# A nanobody against a clostridial DUF370 protein

The surface covered by this nanobody ran from a helical face, across neighbouring strands, to a highly charged loop. It belonged to our target, a DUF370 domain-containing protein from Clostridia.

Target sequence: MYLHIGRDMIVPQEEIVAIIDIDLSRKSDLTREFLQVAEVEGALQAVAKDEEPKSCIITTSKVYLSSISSATLLKRAESGKLNLF

Starting binder: DVQLVESGGGLVQPGGSLRLSCAASGRSVVTSVMGWFRQAPGKAREFVVAINVLGETYDAVSLEGRFTISRDNAKNTVYLQINSLRPEDTAVYYCASSVGFFLSDYSNQGSYDYWGQGTLVTVSS

Structure prediction before any mutation:
């Protein structure tokens, strides 16, 4: 089961650790430091390079900056979970 | 390739305001670190202000918040708003960009990979 996070990018839902609002990342030194470490390690990627990021999707292998809001992504993920039944 | 083109410089009176523009191509201003530096005649280039991918801004403390950076994604352009202009603000202003999303030191000009040619701001004395 996959989550669409912008452009042609999809992520297996079982790999998703967290979906957070970019504005919340600005309020947390720990979140900012995590993103900076992810960038140094080559794990941080912008889904759309020409769109302002609105959410951060943390997975087991990579971290994505998406222009789709965290609220919209969470609704998509919840709809996919309902379809499993 | 990456190109940064500053504009909006000119002659202004003390106490006035001015907005500089930096039109970018080859890189997006909303997914890059963007910064402004300035160089007064006979002086070293100094940091003014920067903005990272999260929209966090960093400014030189000595400039007392008179300089504000902003971005316009539709035009792929970064702005520098300069308020309460003083004669010591007379300088060539440079736009700069880094390949990363973040920097460890936004005031370090060596961390910026691309530079514009500059625009001259003259504040009458």
């Amino acid at each position: 089961m996959y989550l669409h996070i912008g452009r042609d990018m999809i992520v297996p839902q079982e790999e998703i650790v967290a979906i957070i609002d970019i504005d919340l990342s600005r309020k947390s030194d720990l979140t900012r430091e995590f993103l900076q470490v992810a960038e140094v390690e080559g794990a941080l990627q912008a889904v759309a390079k020409d769109e302002e990021p609105k959410s951060c999707i943390i997975t087991t292998s990579k971290v994505y900056l998406s222009s789709i809001s965290s609220a919209t992504l969470l609704k998509r993920a919840e709809s996919g979970k309902l379809n499993l039944f | 390739d990456v190109q940064l083109v500053e504009s909006g410089g000119g002659l202004v009176q003390p106490g006035g305001s001015l907005r500089l523009s930096c039109a970018a191509s080859g890189r997006s201003v909303v997914t890059s670190v963007m910064g402004w530096f300035r160089q007064a005649p006979g002086k070293a280039r100094e940091f003014v202000v920067a903005i990272n991918v999260l929209g966090e801004t960093y400014d030189a403390v000595s400039l007392e918040g008179r300089f504000t950076i902003s971005r316009d994604n539709a035009k792929n352009t970064v702005y520098l708003q300069i308020n309460s202009l003083r004669p010591e603000d007379t300088a060539v202003y440079y736009c700069a960009s880094s390949v990363g999303f973040f920097l460890s030191d936004y005031s370090n000009q060596g961390s910026y990979d691309y530079w514009g040619q500059g625009t001259l701001v003259t504040v009458s004395s």

Every structure and change in binding here was computed, and none was measured at the bench. Numbering runs sequentially along each chain, without an antibody scheme.

At the start, the binder's CDR1 lay along the target loop from K49 to E52. CDR2 met the target's I22, R26, R32 and L35, while CDR3 covered L35, Q36, E39, L44 and A46. Each design was compared with the best so far, which I'll call the parent sequence, and edits always refer to the binder.

## CDR2 and CDR3 on the helical face

Adding L54F/F102Y to the binder was predicted to make binding no different. In CDR2, F54 kept the target's I22 and L35, reached S25 and L65, and traded packing on R26 for a backbone hydrogen bond. In CDR3, Y102 kept the old contacts and added R32. The extra contacts brought no net gain, so the parent sequence stayed.

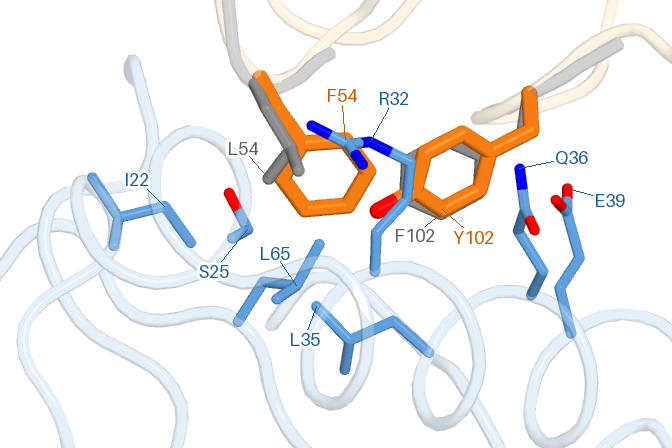
L54F/F102Y near target I22, R32, L35 and Q36, with old side chains gray, new ones orange and target residues blue. Throughout, dashed lines are the polar contacts of just the one model drawn; the text follows the consensus of the predictions, so the two can differ.

In the G100S variant, the modelled interaction was preserved. Glycine at this CDR3 position only grazed the target's E39, and serine did no more. The edit was not kept.

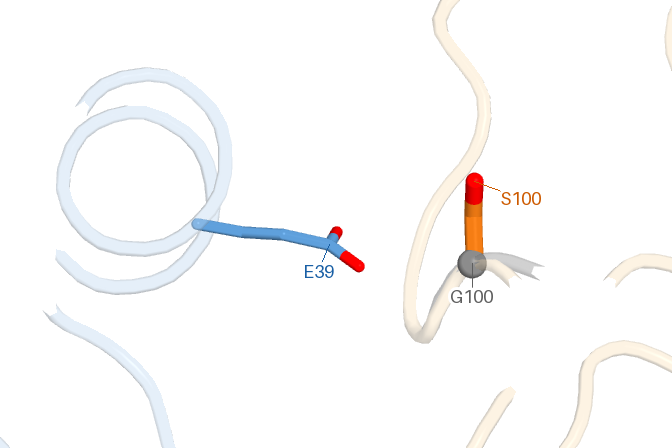
G100S beside target E39.

It would seem from the prediction that E56W left affinity far lower. The CDR2 glutamate had lain against the target's R26 and R32, forming a salt bridge with R32. With tryptophan, no reliable pose emerged. Perhaps its bulky double ring fitted poorly there.

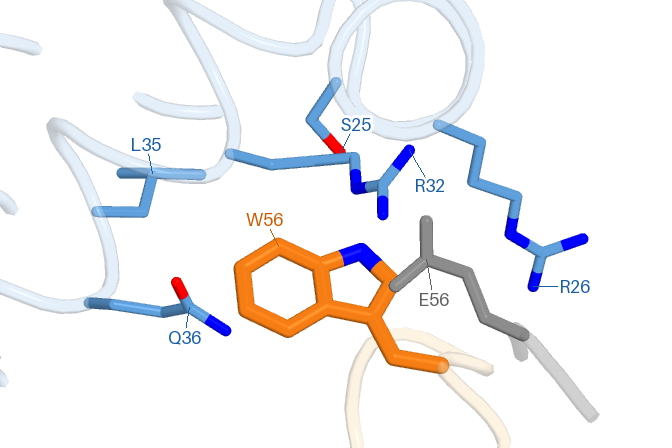
E56W with target R26, R32 and neighbouring residues.

The F102V variant was expected to bind far less tightly than the parent sequence. F102 had rested on the target's L35 and Q36, with a backbone hydrogen bond to E39, but the variant could not be placed with confidence. Valine, short and branched near the backbone, probably could not cover that patch.

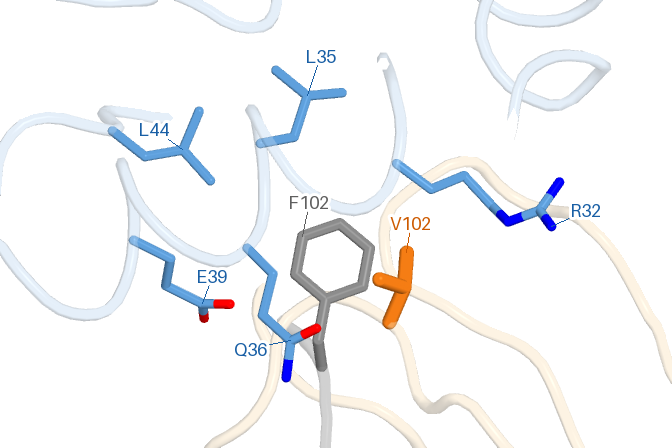
F102V with target L35, Q36, E39 and L44.

The pair L54I/G100R seemed to help predicted binding. I54 kept the target's I22 and R26, exchanged L35 for S25, and made a backbone hydrogen bond to R26. R100 reached the previously grazed E39, packing against it and pairing with its negative charge. This comparison could not divide the credit, and both edits entered the parent sequence.

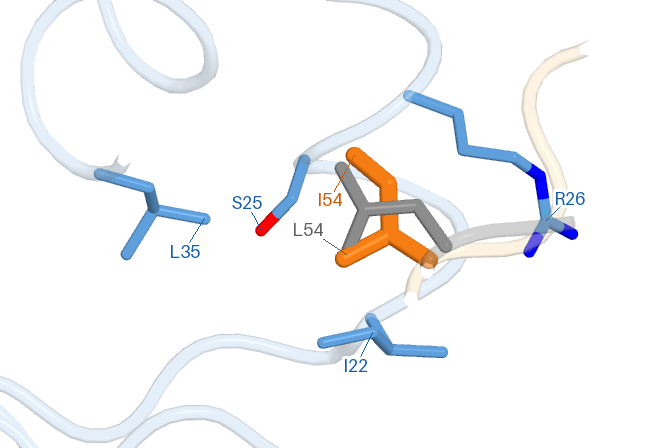
L54I among target I22, S25, R26 and L35.

## CDR1 at the charged loop

Adding S28G was predicted to make binding much weaker. Serine had hydrogen bonded to the backbone of the target's K49. Glycine held no steady contact, the pose shifted, and the binder's I54 lost the target's S25. Losing the side chain may have both freed that contact and made CDR1 more flexible.

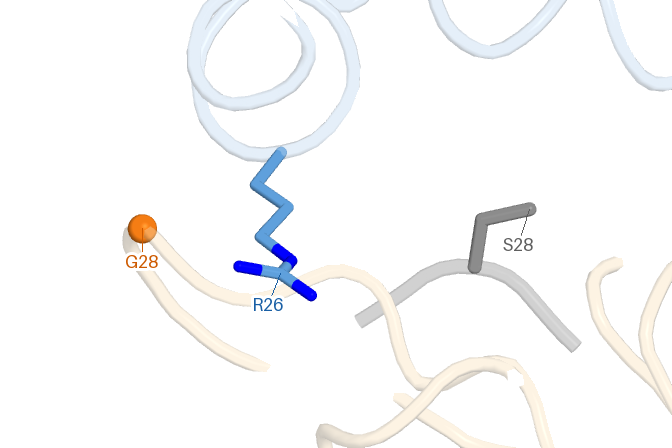
S28G with target R26, the old binder laid onto the new pose.

## The helices and adjoining strands

In the V53L/F101S/F102S variant, the computed interaction was greatly weakened. V53 in CDR2 had touched the target's P53, while the two CDR3 phenylalanines had spread over L35, Q36, E39 and the strand from L44 to A46. No dependable pose remained. Replacing both rings with small polar groups was the likely cause, though V53L could have contributed.

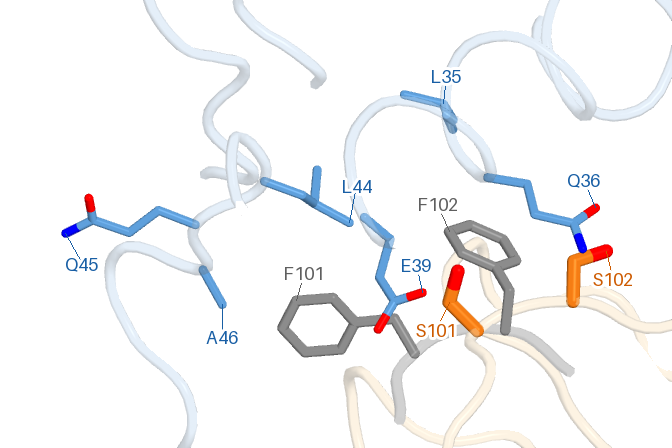
F101S/F102S with target L35, Q36, E39 and L44 to A46.

By the prediction, I54R/G55E/E56Q left affinity far lower. This stretch of CDR2 had held the target's I22, S25, R26 and R32. In a different pose, R54 and E55 merely brushed the target's L30, and Q56 found no stable partner. An arginine would plausibly suit the greasy I22 and positive R26 poorly, but it was not tested alone.

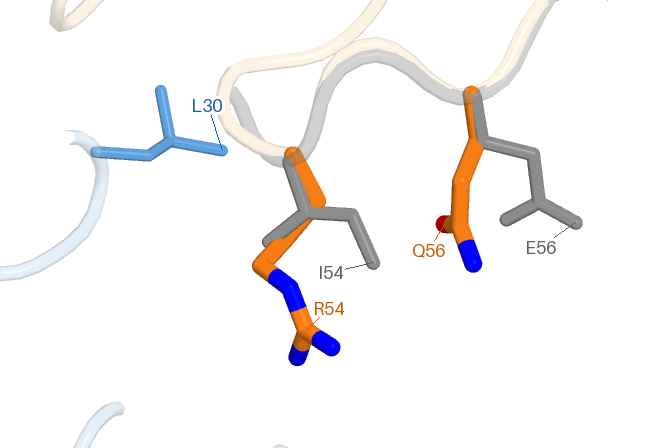
I54R/E56Q with target L30, the old binder laid onto the new pose.

The E56Y variant was expected to bind more tightly than the parent sequence. Tyrosine still lay against the target's R26 and R32, with a hydrogen bond to R32 replacing the salt bridge. The binder's I54 gained R32 and L35 while losing S25. Aromatic rings pair well with arginines, but given the earlier tryptophan result, I infer that size and shape mattered too. E56Y was carried forward.

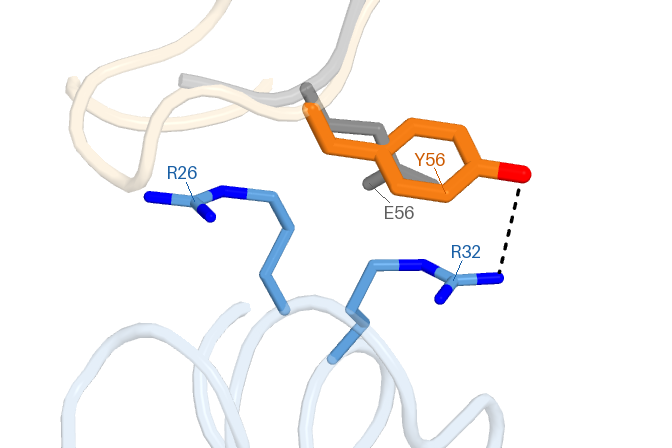
E56Y beside target R26 and R32.

The reversion R100G seemed to hurt predicted binding. Arginine had packed on the target's E39, although this parent's model showed no salt bridge, and glycine hardly reached it. The binder's Y56 also lost its hydrogen bond to R32. This isolated a contribution from R100, which stayed.

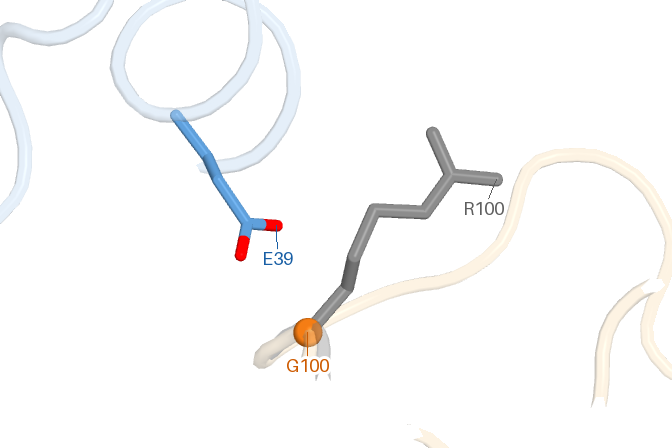
R100G beside target E39.

Adding Y56D/F102S was predicted to make binding much weaker. Both rings had rested on the helical face. Now the binder sat differently, with D56 making no lasting contact and S102 against the target's V17. Aspartate's favourable charge for the target's arginines evidently could not hold the pose with both rings gone.

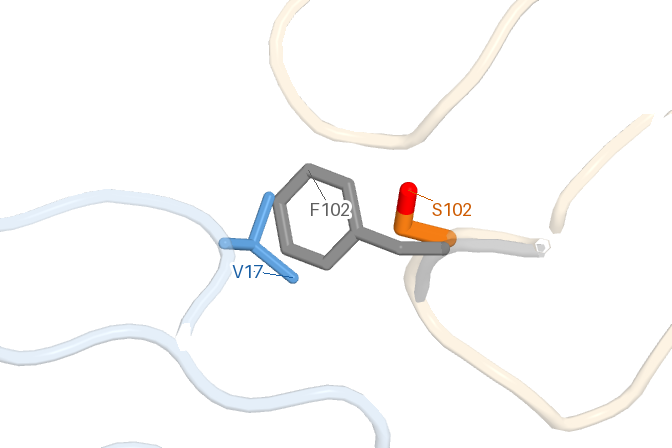
F102S with target V17, the old binder laid onto the new pose.

In the I54L/Y56E variant, the modelled interaction was weakened. L54 kept the target's I22 and R26 but lacked isoleucine's contacts with R32 and L35. E56 restored the salt bridge to R32, which apparently did not make up for the lost packing. The parent sequence stood.

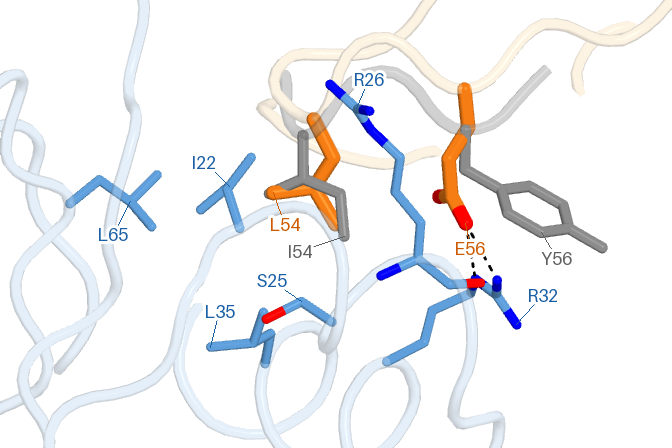
I54L/Y56E among target I22, R26, R32 and L35.

## Across the loop and the helices

It would seem from the prediction that T31S/G55R/F102L left affinity higher. In CDR1, S31 held the target's K49 as threonine had. Where G55 had skimmed R26, R55 formed a salt bridge with the target's E52. L102 kept L35, Q36 and the backbone bond to E39, but lost L44. Elsewhere, the binder's V30 gained D50 and I54 gained L65, while V53 slipped from P53. The new charge pair was an appealing explanation, but no edit was isolated. All three joined the parent sequence.

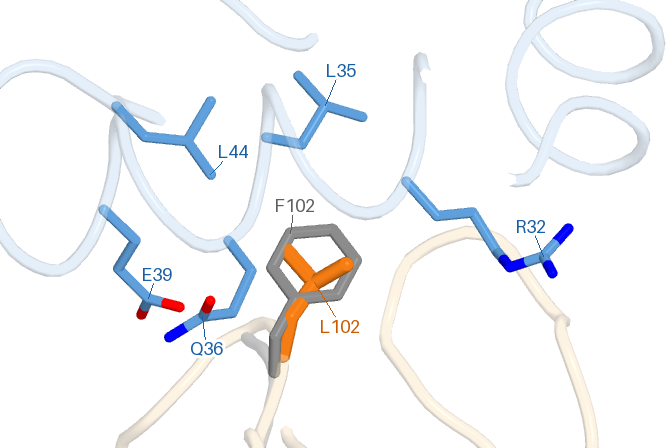
F102L with target L35, Q36, E39 and L44.

The Y56E/Y58W variant was expected to bind less tightly than the parent sequence. E56 again formed its salt bridge with the target's R32, and W58 in CDR2 packed on that arginine, which Y58 had scarcely met. The binder's I54 lost L65. The decline was consistent with a preference for tyrosine over glutamate at 56, though W58 may have shared the blame.

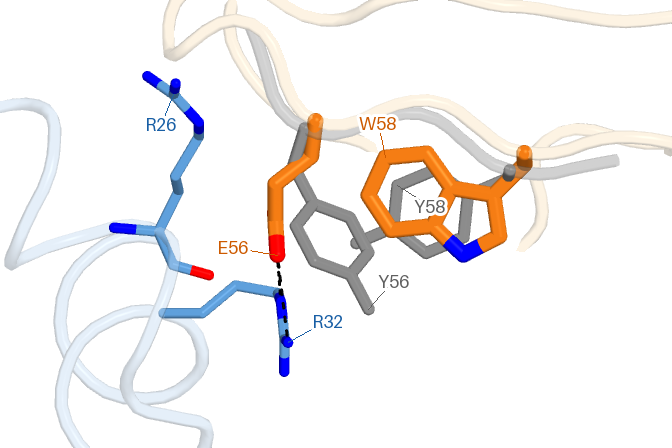
Y56E/Y58W beside target R26 and R32.

The combination S28N/Y56S/R100K seemed not to matter for predicted binding. N28 packed on the target's K49 and D50 in place of serine's hydrogen bond. S56 only brushed R26 and R32, K100 touched E39 without the salt bridge seen in this parent, and the binder's L102 lost Q36. The contacts did not explain why so little changed, and the edits were not kept.

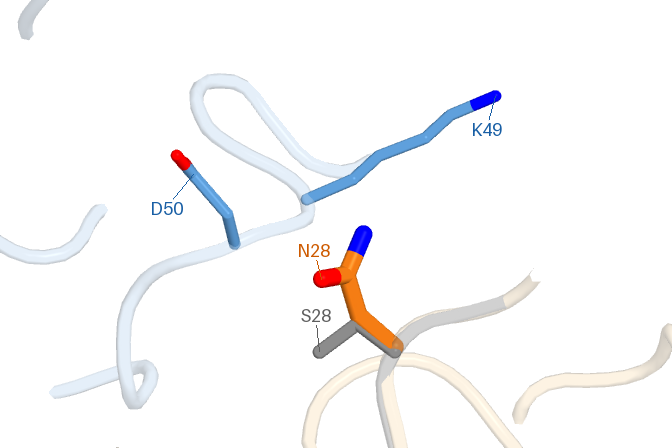
S28N beside target K49 and D50.

Adding V30H/V53D/R55E was predicted to make binding much weaker. V30 had lain along the target's D50, E51 and E52, V53 had been close to P53 and L65, and R55 had paired with E52. The variant gave no trustworthy pose. Two new negative charges near an acidic loop suggested repulsion, although the histidine's part was unknown.

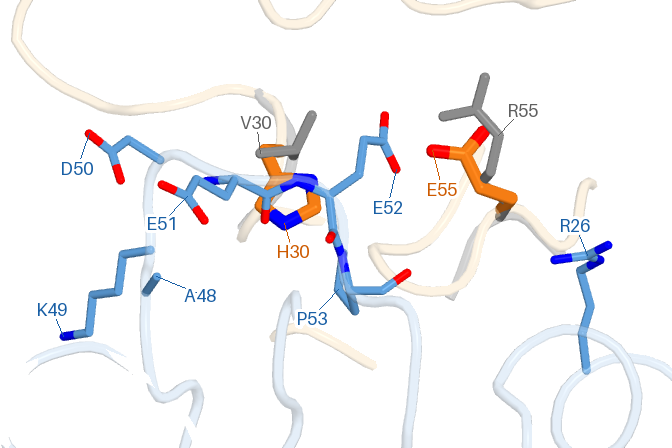
V30H/R55E near target D50, E51 and E52, the variant laid onto the earlier design's pose.

In the V30I/R55K/R100S variant, the computed interaction was weakened. I30 kept valine's contacts, but K55 lay on the target's R26 instead of pairing with E52, and S100 hardly met E39. The binder's S28 and S31 also lost their hydrogen bonds to the K49 backbone. Keeping a positive charge at 55 did not preserve its salt bridge in this combination.

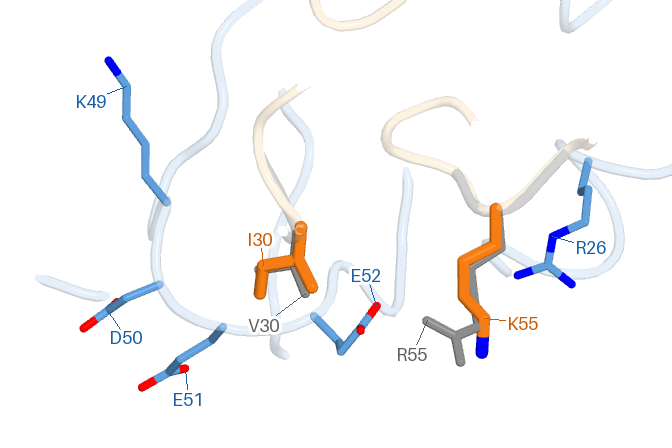
V30I/R55K with target R26 and K49 to E52.

## The whole interface

The best design carried T31S/L54I/G55R/E56Y/G100R/F102L. It had a confidently modelled interface and was predicted to bind far better than the starting binder.

Its sequence: DVQLVESGGGLVQPGGSLRLSCAASGRSVVSSVMGWFRQAPGKAREFVVAINVIRYTYDAVSLEGRFTISRDNAKNTVYLQINSLRPEDTAVYYCASSVRFLLSDYSNQGSYDYWGQGTLVTVSS

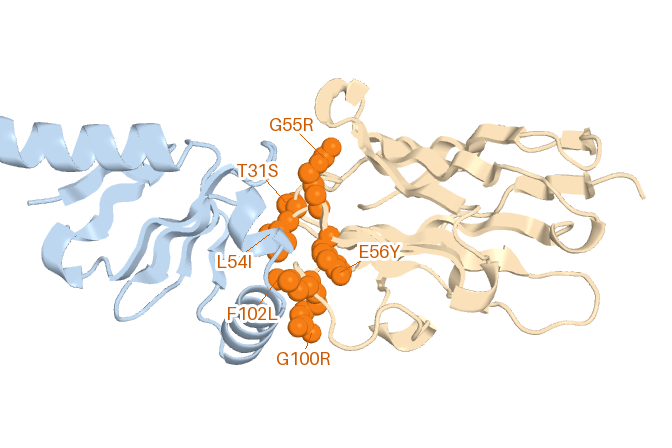
The final complex, with the target pale blue, the binder pale orange and side chains that differ from the start as orange spheres.

So what did this target want? The predictions favored a hydrophobic centre: I54 against the target's I22, L35 and L65, F101 over the strand from L44 to A46, and leucine or a phenyl ring at 102 against L35 and Q36. Beside the target's R26 and R32, they preferred tyrosine to glutamate at 56, although serine was tolerated in one combination.

Around that centre, they favored arginine at 100 facing the target's E39 and, on less direct evidence, arginine at 55 facing E52. Along the target loop, the best design used small polar side chains at 28 and 31 and valine at 30, with framework R71 and N73, never edited, holding E52 and the D50 backbone.

The predictions argued against glycine at 28 or 100, tryptophan at 56 and valine at 102. From combined edits only, they also discouraged serine at 101 or 102, arginine at 54, and acidic residues at 53 or 55.